Designing a minibinder against the strand edges of SoxZ

An exposed β-strand edge poses a chemical problem: its backbone amides and carbonyls trade water for a partner's hydrogen bonds, while the neighbouring side chains must also fit together. Here a 65-residue minibinder meets such edges on a sulphur oxidation protein SoxZ domain-containing protein from Hyphomicrobiales. All structures and binding effects described come from computation, not measurement.

Target sequence: MTAALTGRPRLRLPATAQAGEVVEIRTLVDHPMETGLRKGDDGQPVPRDMLARLIVRANGAVVFAAEFRNATSANPYLVFFLTIERTTELAFTWLHEDGRSLTAAACIVVA

Starting binder: MKVKVKLPGSNQNPEVELDEKSKEDYVIIDIPGSENLEPTVTKDDDTPVKVERNKDGSLKIFLDQ

Computed backbone of the complex, before any changes:
């Protein structure tokens, strides 16, 4: 039993913003997203290994979420936009189907 | 495949990378505060993608049209 979920979150977002500015937030997580439907070289199914959900919180409130299903590609890539009114602490949680998670954090400072 | 969600009257245009090989599948995206906006969803080549709004305000985006 592994204790920790493997994967590497990657974020692209500005470090600063003006109050009222709409900012672009790009997210990617290195993860295989195996559906359990693919056959390996030996003809046997590759075991299912899927992230189920991304939840993004800004200062504790959910501002973006996505539910992943079999259609989600390997290394899921999502972009969303936020209007920034004040300095914002962002928390990103990729939840695996088995209850484990990957997390990342960022801060956008209002000048 | 990238799909683009347009919310007229909003600056929020989320994009999601998806795998078209999964027939009759969907993704759900939730953008709190957007519930009154009519979404349109297209691929990078402007091909329309079916979208429905769930009762809870989230968007169900269908990948195999």
């Amino acid at each position: 039993m592994t204790a920790a979920l493997t994967g590497r979150p990657r974020l692209r977002l500005p470090a600063t913003a003006q109050a009222g500015e709409v900012v672009e937030i790009r997210t990617l997580v290195d993860h295989p997203m195996e559906t359990g439907l693919r056959k390996g070289d030996d003809g046997q199914p590759v075991p299912r290994d899927m992230l189920a959900r991304l939840i993004v919180r800004a200062n504790g409130a959910v501002v973006f979420a996505a539910e992943f299903r079999n259609a989600t590609s390997a290394n899921p890539y999502l972009v969303f936009f936020l209007t920034i009114e004040r300095t914002t602490e962002l928390a990103f949680t990729w939840l695996h189907e088995d209850g484990r998670s990957l997390t990342a954090a960022a801060c956008i400072v209002v000048a | 495949m990238k799909v683009k969600v347009k919310l007229p009257g909003s600056n929020q245009n989320p994009e999601v990378e998806l795998d078209e090989k999964s027939k009759e599948d969907y993704v759900i995206i939730d953008i709190p505060g957007s519930e009154n906006l009519e979404p349109t969803v297209t691929k990078d080549d402007d091909t329309p993608v079916k979208v429905e709004r769930n009762k809870d305000g989230s968007l169900k985006i269908f990948l195999d049209q």

Initially, the binder's second strand pairs with target Y77 and V79, and its third with target A65 and E67. The loop between them meets the target loop running from R69 to S73. Each variant carries replacements in the binder and is compared with the parent, the best design so far.

The first variant combines N11H and P14A. Loop residue N11 rests against target V22, and second-strand P14 against target F64. Scored against the parent, its predicted binding is judged better, and both replacements are kept. H11 still touches V22, A14 meets target F80, and binder N13 takes over from Q12 in bonding to the backbone of target F81. Removing proline may allow more regular strand pairing, although neither replacement is tested alone.

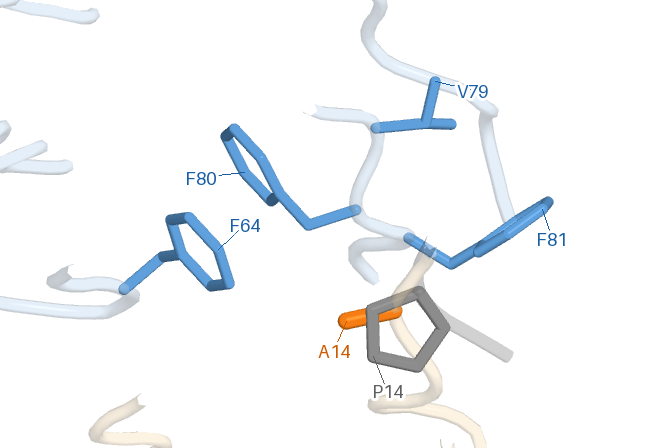
P14A, with the old side chain gray, the new one orange, and target F64, V79, F80 and F81 blue. The close-ups each come from a single predicted structure, whose polar contacts are dashed; some don't hold up in repeat predictions, and the text doesn't count them.

Next come K2M, V16Q and L18V. First-strand K2 has no lasting contact; on the second strand, V16 touches target L78 and L18 grazes target A71. The prediction is a probable improvement, making this the parent. M2 reaches target Y77, Q16 stays against L78, and the backbones of binder V18 and D19 bond to target S73. Added nonpolar contact and a better-seated strand end could both contribute.

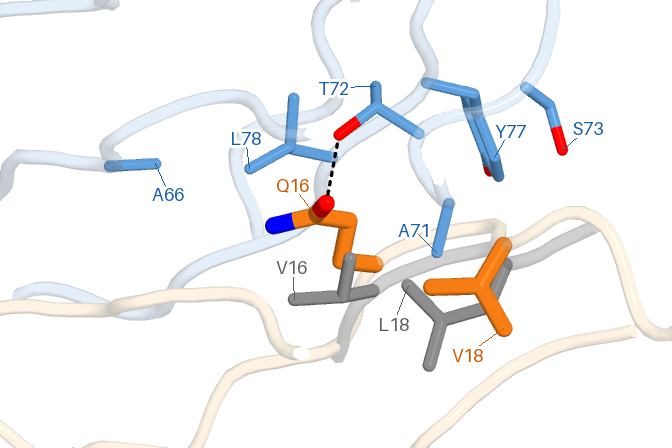
V16Q and L18V with target A71, T72, S73, Y77 and L78.

N13L and D30T alter a loop residue and a third-strand residue, which pair backbones with and lie against target F81 and A65, respectively. In their presence, modelled binding appears greatly diminished, so the parent stays. Both pairings survive, but L13 no longer lies against F81, and binder A14 leaves target F80. Leucine may suit this loop poorly, though threonine's share is unknown.

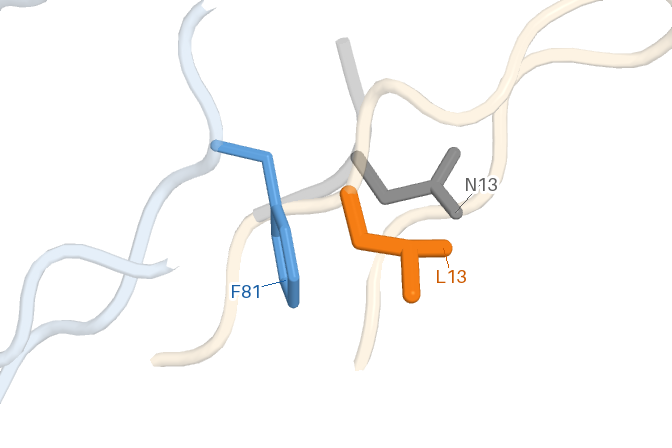
N13L beside target F81.

N13Q lengthens the amide side chain resting on target F81 by one methylene. The variant's computed binding is judged worse than the parent's, and it is dropped. Q13 retains the contacts with F81, yet binder A14 again loses target F80. Asparagine's shorter reach may help shape the entry into the strand.

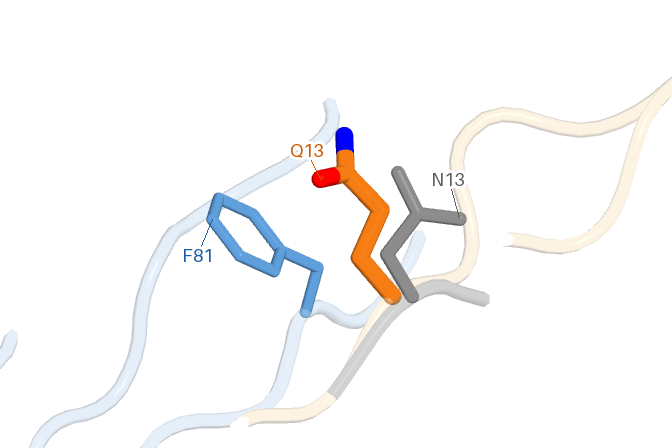
N13Q beside target F81.

N13H, Q16Y and V18F put rings at positions that contact target F81, L78 and S73, respectively. The predicted effect is a probable large impairment, and none is kept. Y16 adds contacts with target F68 and T72, but F18 trades the S73 bond for contact with target A71. Binder A14 and E17 also lose packing, suggesting that the added bulk unsettles the strand.

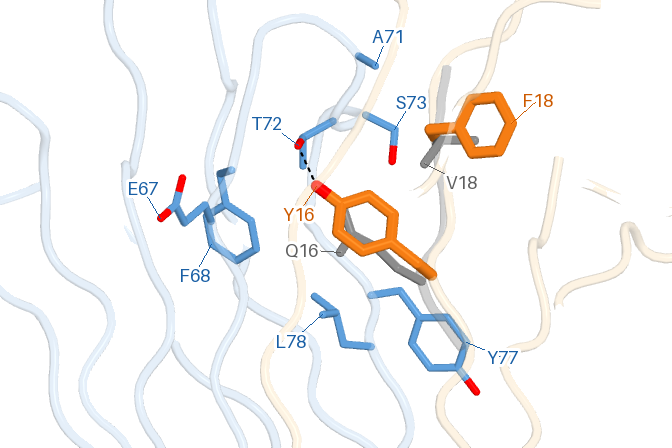
Q16Y and V18F with target F68, A71, T72, S73 and L78.

I28N changes a third-strand residue that pairs with the backbone of target E67 and leans against that residue. With it, predicted binding appears diminished, so isoleucine stays. N28 preserves those contacts and adds a hydrogen bond to E67, while binder D25 and Y26 gain polar contacts. These gains do not explain the result; perhaps they fail to repay the cost of taking an amide out of water.

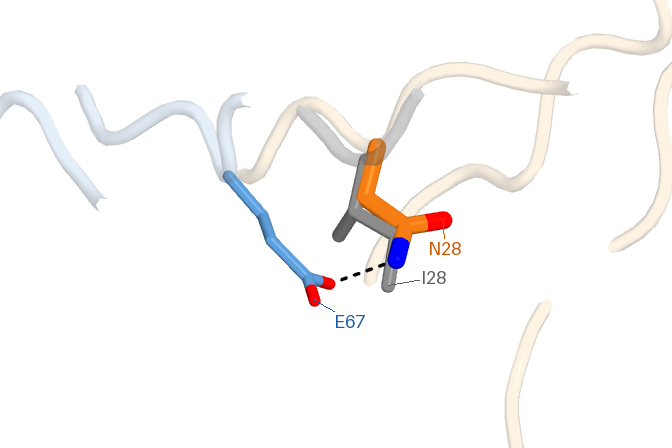
I28N beside target E67.

L63I moves the branch point of a loop side chain that only brushes target A71. Set against the parent, its modelled binding is judged better, and it is carried forward. I63 now sits against A71. Because the two residues are similarly nonpolar isomers, shape is the likely reason.

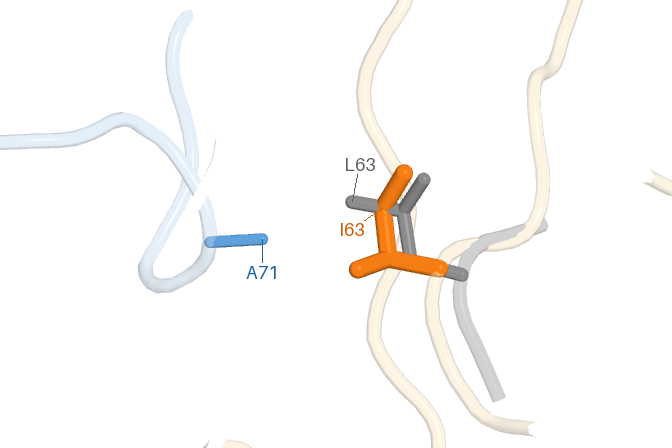
L63I beside target A71.

D25P, P32Y and I63N all fall in loops. D25 forms a salt bridge with target R69, touches target N70 and bonds to the backbone of target A71. P32 covers target V62 and V63, and I63 touches A71. The computed verdict is a probable severe impairment, and the parent stands. The binder cannot be placed reliably on the target, so there are no new contacts to interpret. Disturbing several anchors together may be responsible.

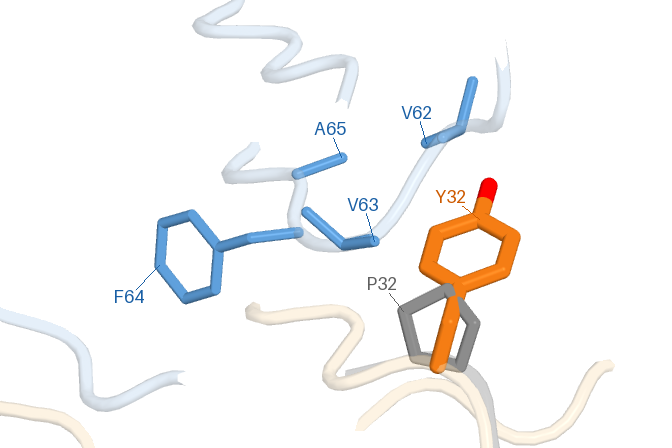
P32Y with target V62, V63, F64 and A65.

D25L alone removes the carboxylate from the residue that engages target R69, N70 and A71. In its presence, predicted binding appears sharply diminished, and aspartate is retained. L25 finds no stable partner, and binder I63 comes away from A71. Leucine is roughly similar in shape, so the loss of charge and hydrogen bonding is the likely cause.

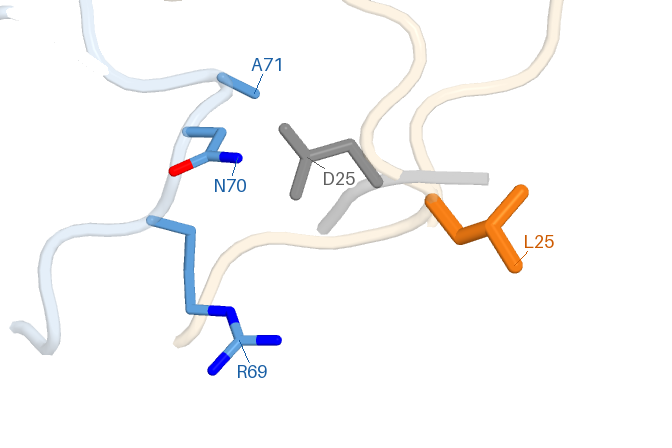
D25L with target R69, N70 and A71.

H11S shrinks the loop residue lying against target V22. Its predicted binding is judged about equivalent to the parent's, and histidine remains. S11 still touches V22, suggesting that this contact does not require a ring.

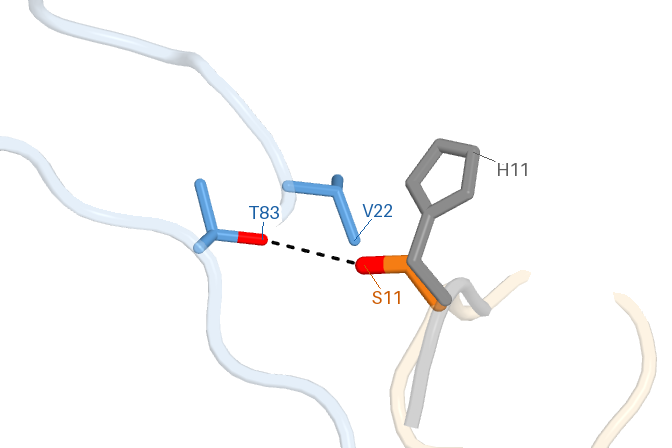
H11S with target V22 and T83.

Q16V, D19R and I31P arrive together. Q16 touches target L78 and, in this parent, bonds to target T72; in the loops, D19 pairs with the backbone of target A71 and I31 rests on target F64. The prediction is a probable major impairment, and all are discarded. R19 adds bonds to the target backbone at M33, N70 and T72, but V16 loses its hydrogen bond, P31 scarcely reaches F64, and binder P32 leaves target V62. These losses may outweigh the arginine's gains.

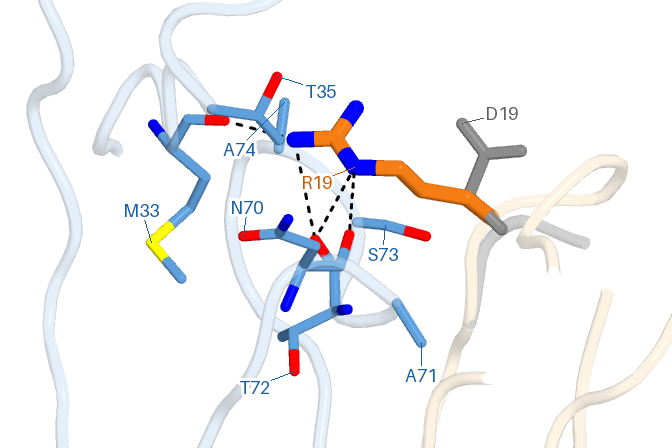
D19R with target M33, N70, A71, T72 and S73.

D25L returns with D30L, replacing the aspartates that meet target R69 and A65, respectively. With this pair, computed binding appears much diminished, leaving the parent unchanged. L25 again disengages, while L30 keeps the contacts with A65. D25L alone could account for the decline, so little is learned about leucine at position 30.

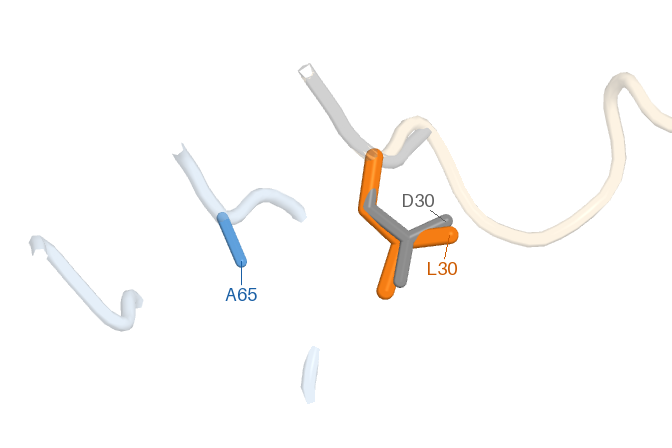
D30L beside target A65.

D30F puts an aromatic ring where aspartate pairs with and lies against target A65. Scored against the parent, the variant is predicted to bind better, and it is adopted. F30 makes the same contacts, so these do not explain the gain. A nonpolar side chain may be a better neighbour for alanine's methyl group; the earlier threonine and leucine came with other replacements and do not test that idea.

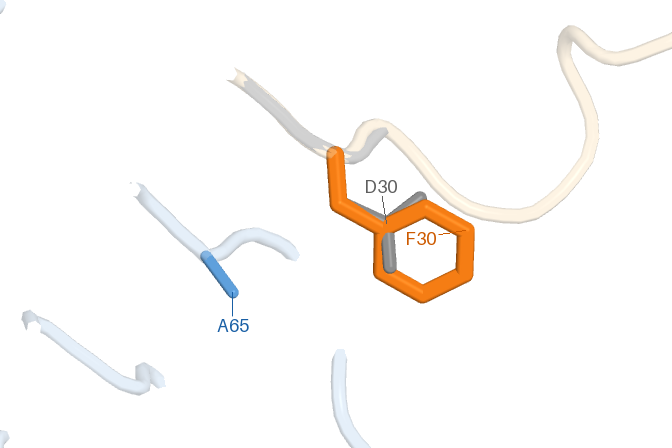
D30F beside target A65.

S22Y and D64P change two loop residues: S22 just skims target N70, and D64 has no persistent contact. Their modelled effect is a probable improvement, and both join the parent. Y22 hydrogen bonds to target T35 and spreads across target T35, N70 and A71, although binder Q16 loses its bond to target T72. P64 remains unengaged. Tyrosine's ring and hydroxyl offer a plausible explanation, but proline could also contribute by stiffening the tail.

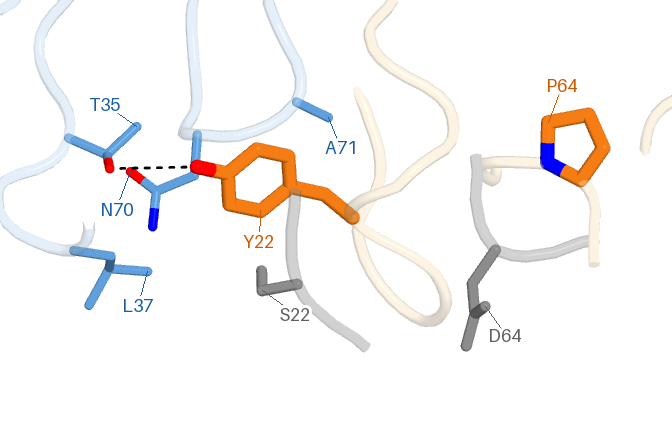
S22Y and D64P with target T35, L37, N70 and A71.

N13T and V18A alter the residues whose backbones bond to target F81 and S73, respectively. In their presence, predicted binding appears strongly diminished, and neither is retained. T13 holds its contacts, but A18 loses the S73 bond and binder E17 no longer rests on target Y77. Alanine may support the strand less well than valine, while threonine's branch may strain the loop.

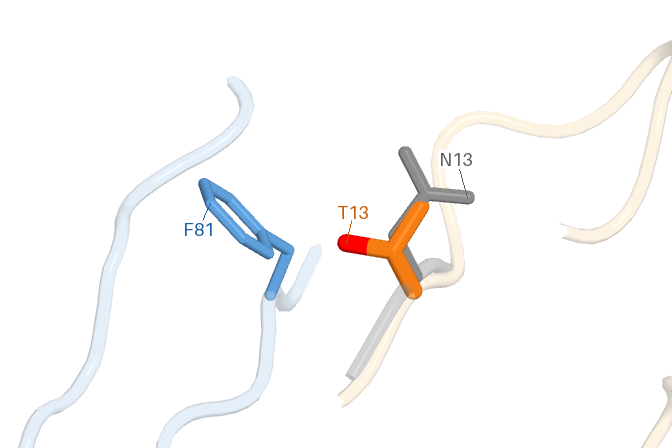
N13T beside target F81.

E15V and Y22T replace the second-strand partner of target V79 and the ring covering target T35, N70 and A71. This variant's computed binding is judged far worse, so the parent stays. V15 preserves the V79 contacts, whereas T22 no longer reaches T35, and binder V27 loses A71. Shorter reach is a plausible cause, though removing the glutamate may also matter.

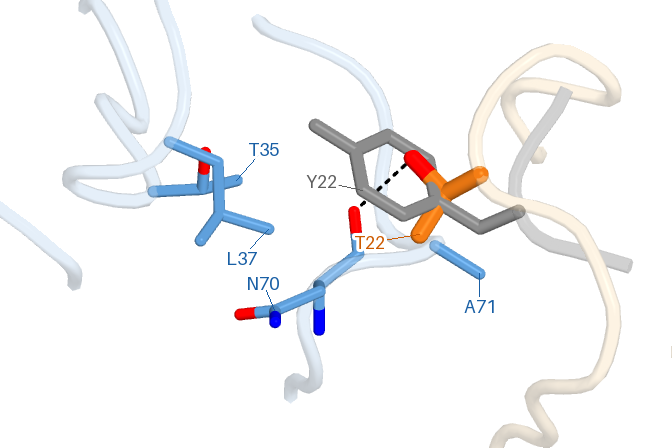
Y22T with target T35, L37, N70 and A71.

The best design overall carries K2M, N11H, P14A, V16Q, L18V, S22Y, D30F, L63I and D64P. It is predicted to bind far better than the starting binder, with a confidently modelled interface.

Final binder: MMVKVKLPGSHQNAEQEVDEKYKEDYVIIFIPGSENLEPTVTKDDDTPVKVERNKDGSLKIFIPQ

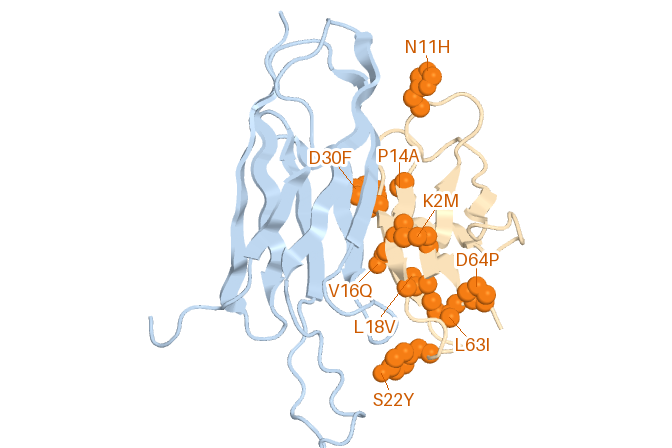
The final complex, with the target pale blue, the binder pale orange, and side chains that differ from the start as orange spheres.

For this target, the predictions favor backbone pairing along both edges: binder positions 13, 15 and 17 with target F81, V79 and Y77, and positions 28 and 30 with target E67 and A65. Single replacements give the clearest side-chain preferences. These are aspartate at 25 facing target R69, compact asparagine at 13, nonpolar isoleucine at 28 and 63, and phenylalanine at 30. Position 11 accepts either histidine or serine.

Combined replacements more tentatively favor methionine at 2, alanine at 14, glutamine at 16, valine at 18, and a tyrosine at 22 that reaches target T35. The predictions argue against removing the carboxylate at 25, lengthening the side chain at 13, making 28 polar, or crowding the second strand with rings. Extra hydrogen bonds alone are a poor guide, since several variants gain them and are still expected to bind less well.